The site on the bacterial toxin-antitoxin biofilm protein TabA poses a problem of mixed chemistry. Lysines and acidic residues lie close together on a largely helical surface, interspersed with proline, alanine and leucine. A binder has to cover the nonpolar patches without leaving buried charges unpaired.

Target sequence: MNITSLKTKFPKVYKLIAETDVKALLNGRHDLHDGAYVNVETYITQKRTERRFEAHKKFVDVQMILSGTEIIIVRPVEELKNTVSTPYCADKDIEFYTAPNGGKEHLLKENDALVLFPNEAHMPCVAVEAPQQVHKAVFKLPIEFFA

Starting binder, an antibody Fv: VH: QVQLQQSGADLVRPGASVKLSCTASGFNFKFILRHWVKQRPEQGLEWIGRIRPGSGDTKYAPKFQDKATLTADTSSNTAYLQLSSLTSEDTAVYYCGRMFDGGSWGQGTTLTVSS VL: DIVMTQSQKLMSTSVGDRVSITCKASQIVGIDVAWYQQKPGQSPKPLIYLAKNRDTGVPDRFTGSGSGTDFTLTINNVQSDDLADYFCLQDHSSSYTFGAGTKLELK

All structures and changes in binding described here are computed from predicted interfaces, and none is measured. Binder residues carry H: for the heavy chain or L: for the light chain, and target residues have no prefix. Numbering runs sequentially along each chain.

In the starting model, the light chain faces K7, T8, P11, K12 and K15, while the heavy chain gathers around E19, T20 and D21. Each variant is made from and compared with the baseline, the best design up to that point.

## Variant 1: H:F100W

For H:F100W, in CDR-H3, the predicted verdict is destabilizing for binding. Phenylalanine lies against K15, L16 and E19, and tryptophan keeps these contacts while also reaching target H33. The contacts do not explain the loss, though the larger ring may fit less comfortably. The baseline stands.

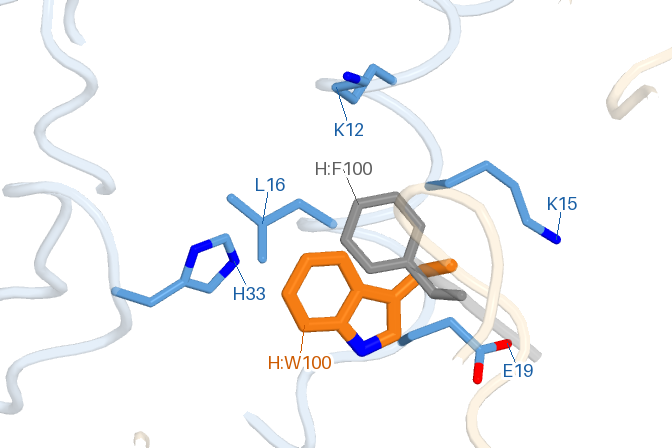
H:F100W near target K12, K15, L16, E19 and H33, with the old side chain gray, the new one orange and target residues blue. Only one of the repeated predictions is pictured each time, with dashes for its possible hydrogen bonds; the discussion ignores those that don't recur across predictions.

## Variant 2: L:D91E

Carrying L:D91E, the binder is predicted to interact with the target more strongly than the baseline does. Either acid at this CDR-L3 position forms a salt bridge with K15, but the longer glutamate may allow a better geometry. Elsewhere, the H:M99 backbone gains a hydrogen bond to K15, H:I32 meets T20, and H:F100 reaches target H33. The replacement is carried forward.

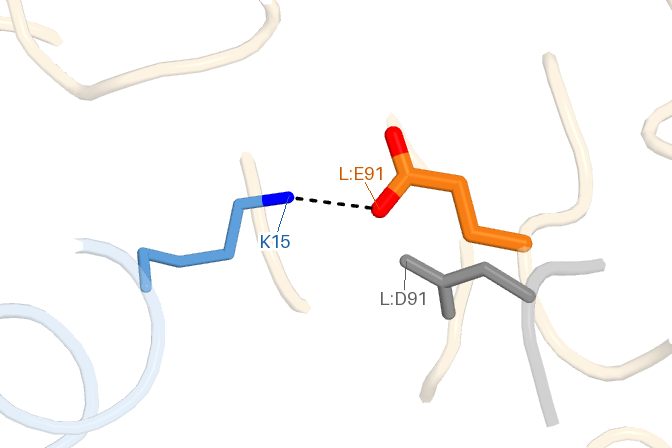
L:D91E beside target K15.

## Variant 3: H:R52I

The H:R52I replacement is predicted to hurt binding severely. This CDR-H2 arginine rests against D21, and with isoleucine the complex cannot be modelled reliably. A long, positive side chain probably suits the acidic neighbor better than a branched hydrocarbon does. Arginine stays.

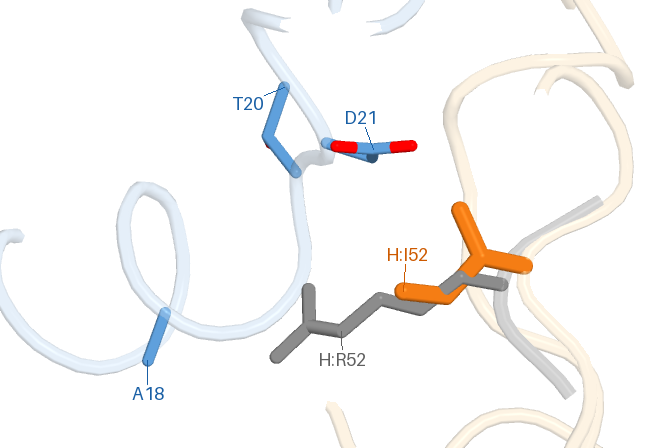
H:R52I with target A18, T20 and D21.

## Variant 4: H:H35Y

For H:H35Y, the predicted outcome is a large loss of affinity. The CDR-H1 histidine hydrogen-bonds to E19, whereas the variant has no dependable placement on the target. Tyrosine can also donate a hydrogen bond, but its greater length probably puts the donor in an unsuitable spot. The variant is dropped.

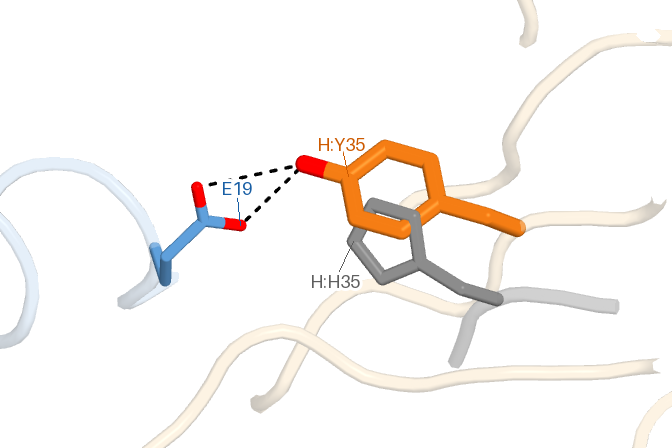
H:H35Y beside target E19.

## Variant 5: H:H35L + L:L50T

The computed verdict on H:H35L + L:L50T is strongly destabilizing for binding. Leucine cannot supply the histidine's hydrogen bond to E19, and threonine offers less nonpolar surface where L:L50, in CDR-L2, covers K7, P11 and K15. No reliable complex emerges. The result fits a need for histidine at H:35, although the two effects cannot be separated. Neither replacement is kept.

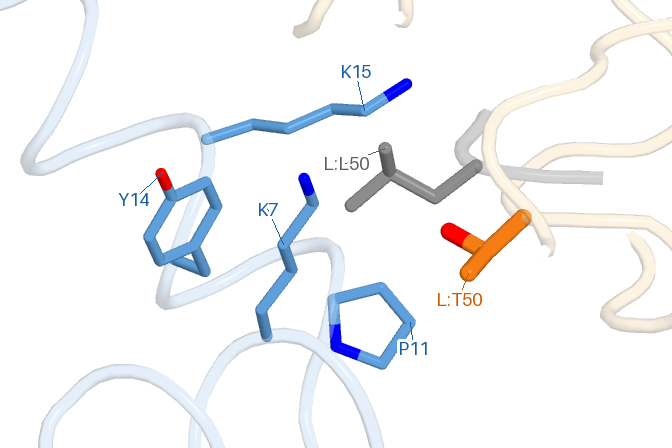
L:L50T with target K7, P11, Y14 and K15.

## Variant 6: H:S55G

With H:S55G, the modelled interaction is weaker than that of the baseline. This CDR-H2 serine hydrogen-bonds to D21 through both its backbone and its hydroxyl, while glycine only grazes D21 and A24. Losing those bonds is the likely cost, perhaps compounded by a more flexible loop. Serine is retained.

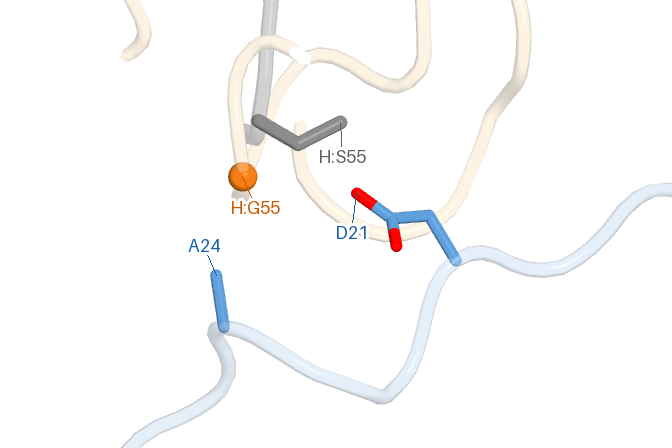
H:S55G near target D21 and A24.

## Variant 7: H:L33A

The H:L33A replacement is predicted to help binding. Leucine in this CDR-H1 position presses against E19, T20 and D21. Alanine touches only E19, but preserves the backbone-to-backbone hydrogen bond with it.

Nearby, H:I32 gains contact with E19 and H:R52 hydrogen-bonds to the A18 backbone, while H:N28 leaves D31 and H:D101 loses a salt bridge with K12. The smaller side chain plausibly lets the loop settle more easily against the target. This variant becomes the baseline.

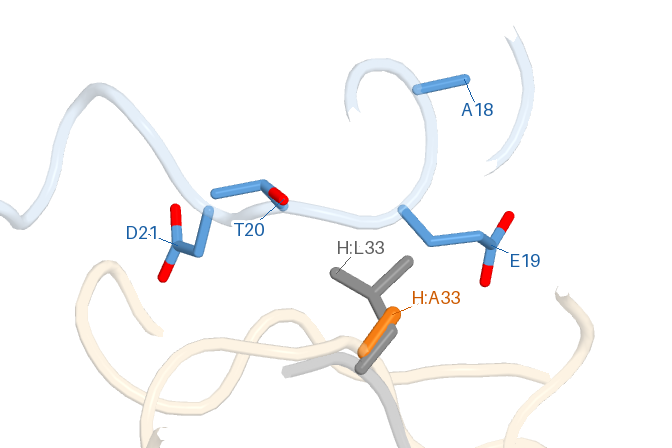
H:L33A with target A18, E19, T20 and D21.

## Variant 8: H:D101A + L:N53F

The predicted outcome of H:D101A + L:N53F is a steep fall in affinity. In CDR-H3, aspartate's marginal contact with K12 gives way to alanine's marginal contact with target H33. In CDR-L2, phenylalanine lies on P11 as asparagine does. These small differences do not account for the loss, and neither replacement can be singled out. Both are discarded.

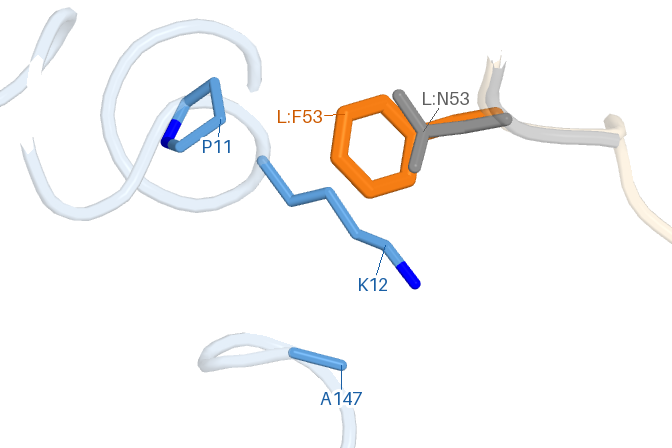
L:N53F near target P11, K12 and A147, with the old binder laid onto the new pose.

## Variant 9: H:F31P + H:D101V

For H:F31P + H:D101V, the computed verdict is stabilizing for binding. In CDR-H1, proline keeps the main-chain hydrogen bond with D21 and the contact with L25, and trades A24 for target L32. Valine lies against K12 and K15, where aspartate only brushes K12. H:N28 also gains a hydrogen bond to the D31 backbone, while H:F29 withdraws from target T20, L25 and L32.

Proline may stiffen its loop, and valine may suit the hydrocarbon stems of the lysines, but neither is tested alone. Both enter the baseline.

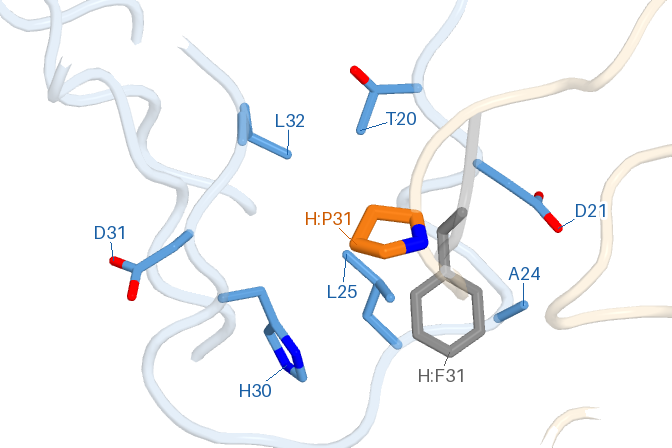
H:F31P with target T20, D21, A24, L25, H30, D31 and L32.

## Variant 10: L:Y49K + L:E91A

Carrying L:Y49K + L:E91A, the binder is expected to hold the target far more weakly than the baseline does. The framework tyrosine spans P11, K12 and K15, and the glutamate pairs with K15. The variant yields no trustworthy bound structure. Adding a positive charge and removing a negative one beside these lysines probably creates repulsion, though each replacement's share is unknown. The baseline is unchanged.

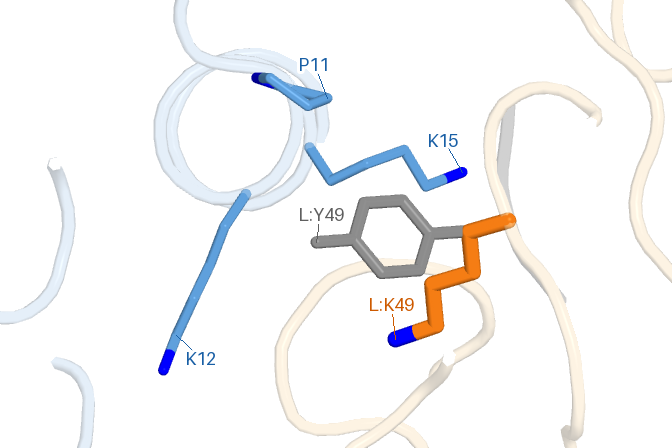
L:Y49K near target P11, K12 and K15, with the variant laid onto the earlier design's pose.

## Variant 11: H:A33L

The H:A33L reversion is predicted to hurt binding greatly. Leucine keeps the backbone bond to E19 and again covers E19, T20 and D21. However, the H:N28 bond to D31 disappears, as do the contacts of H:I32 with E19 and H:F100 with K15. Together with variant 7, this suggests that bulk here adds local contact at the expense of the wider fit. Alanine stays.

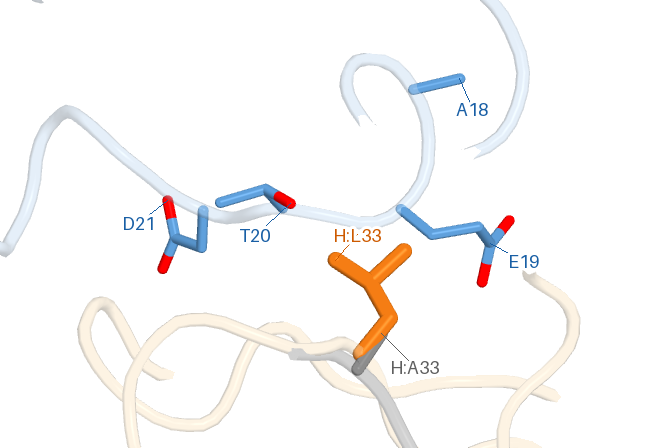
H:A33L with target A18, E19, T20 and D21.

## Variant 12: H:G54D

For H:G54D, the predicted outcome is a large loss of affinity. The CDR-H2 glycine only skims D21 and A24. With aspartate, the backbone hydrogen-bonds to D21 and H:R52 bonds to the A18 backbone, but H:N28 loses its bond to D31. Placing a carboxylate near D21, or giving up glycine's backbone freedom, may outweigh the new bonds. Glycine is retained.

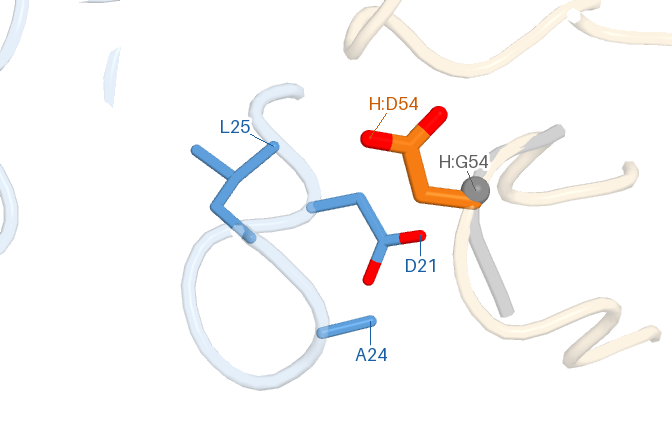
H:G54D near target D21, A24 and L25.

## Variant 13: H:S55T

The modelled verdict on H:S55T is destabilizing for binding. Threonine keeps a side-chain hydrogen bond to D21 and adds contact with A24, but the backbone bond to D21 is lost and H:I32 parts from E19. The extra methyl group may displace the loop. Since glycine also falls short, serine appears to offer a useful hydroxyl with minimal bulk, and it remains in place.

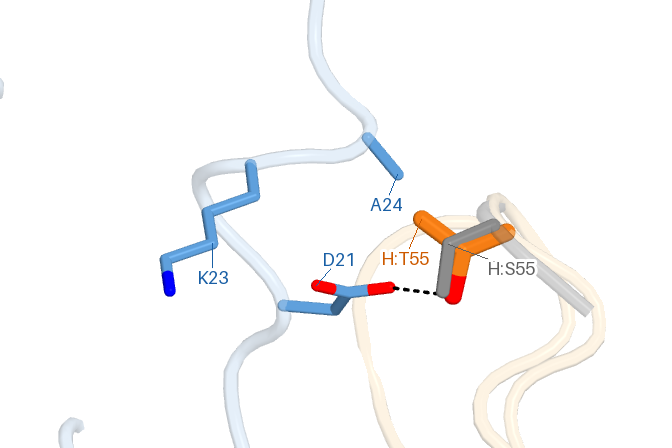
H:S55T with target D21, K23 and A24.

## Variant 14: H:S55R + H:F100R

With H:S55R + H:F100R, the predicted interaction is far weaker than that of the baseline. Long, charged side chains displace both the serine that bonds to D21 and the ring that lies on target K15, L16 and H33, and no credible complex results. Crowding near D21 and repulsion from K15 are both possible causes. The pair is not carried forward.

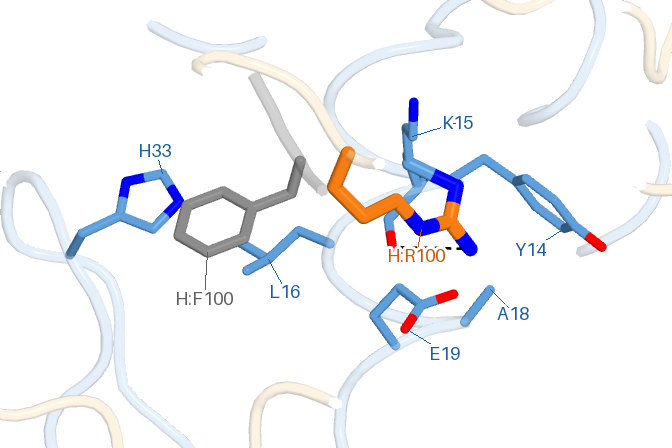
H:F100R with target Y14, K15, L16, A18, E19 and H33.

## The resulting design

The best design carries H:F31P + H:L33A + H:D101V + L:D91E. It is predicted to bind far better than the starting Fv, and its interface is modelled with confidence.

Final sequence: VH: QVQLQQSGADLVRPGASVKLSCTASGFNFKPIARHWVKQRPEQGLEWIGRIRPGSGDTKYAPKFQDKATLTADTSSNTAYLQLSSLTSEDTAVYYCGRMFVGGSWGQGTTLTVSS VL: DIVMTQSQKLMSTSVGDRVSITCKASQIVGIDVAWYQQKPGQSPKPLIYLAKNRDTGVPDRFTGSGSGTDFTLTINNVQSDDLADYFCLQEHSSSYTFGAGTKLELK

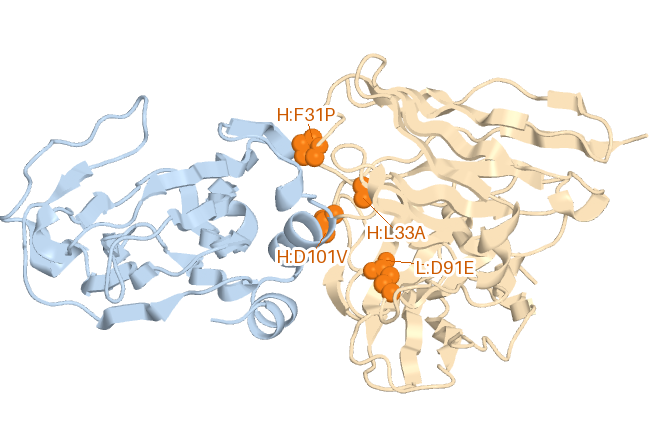
The whole final complex, with the target pale blue, the binder pale orange and side chains that differ from the start as orange spheres.

## What the predictions favor

Around the target's lysines, the predictions favor acids for the charged tips and largely nonpolar side chains for the stems. Glutamate is preferred to aspartate at L:91, opposite K15, while L:Y49, L:L50, H:F100 and H:V101 cover the patch formed by P11, K12, K15 and L16. Of these covering positions, only H:100 is varied alone. L:D32 pairs with K7 but is untested.

Around E19 and D21, they favor a close approach by the binder's backbone and well-placed polar groups. H:P31 and a small alanine at H:33 supply main-chain hydrogen bonds. Histidine at H:35 serves E19, while arginine at H:52 and serine at H:55 serve D21, with glycine at H:54 between them.

The predictions disfavor extra bulk at H:33, H:35, H:55 and H:100, an acid at H:54, and the removal of polar partners for E19 or D21. Added positive charge beside the lysines also looks unfavorable, although that evidence comes only from paired replacements. At this site, a side chain that touches more of the target often gives weaker predicted binding, so each replacement is best judged by the fit of the whole interface.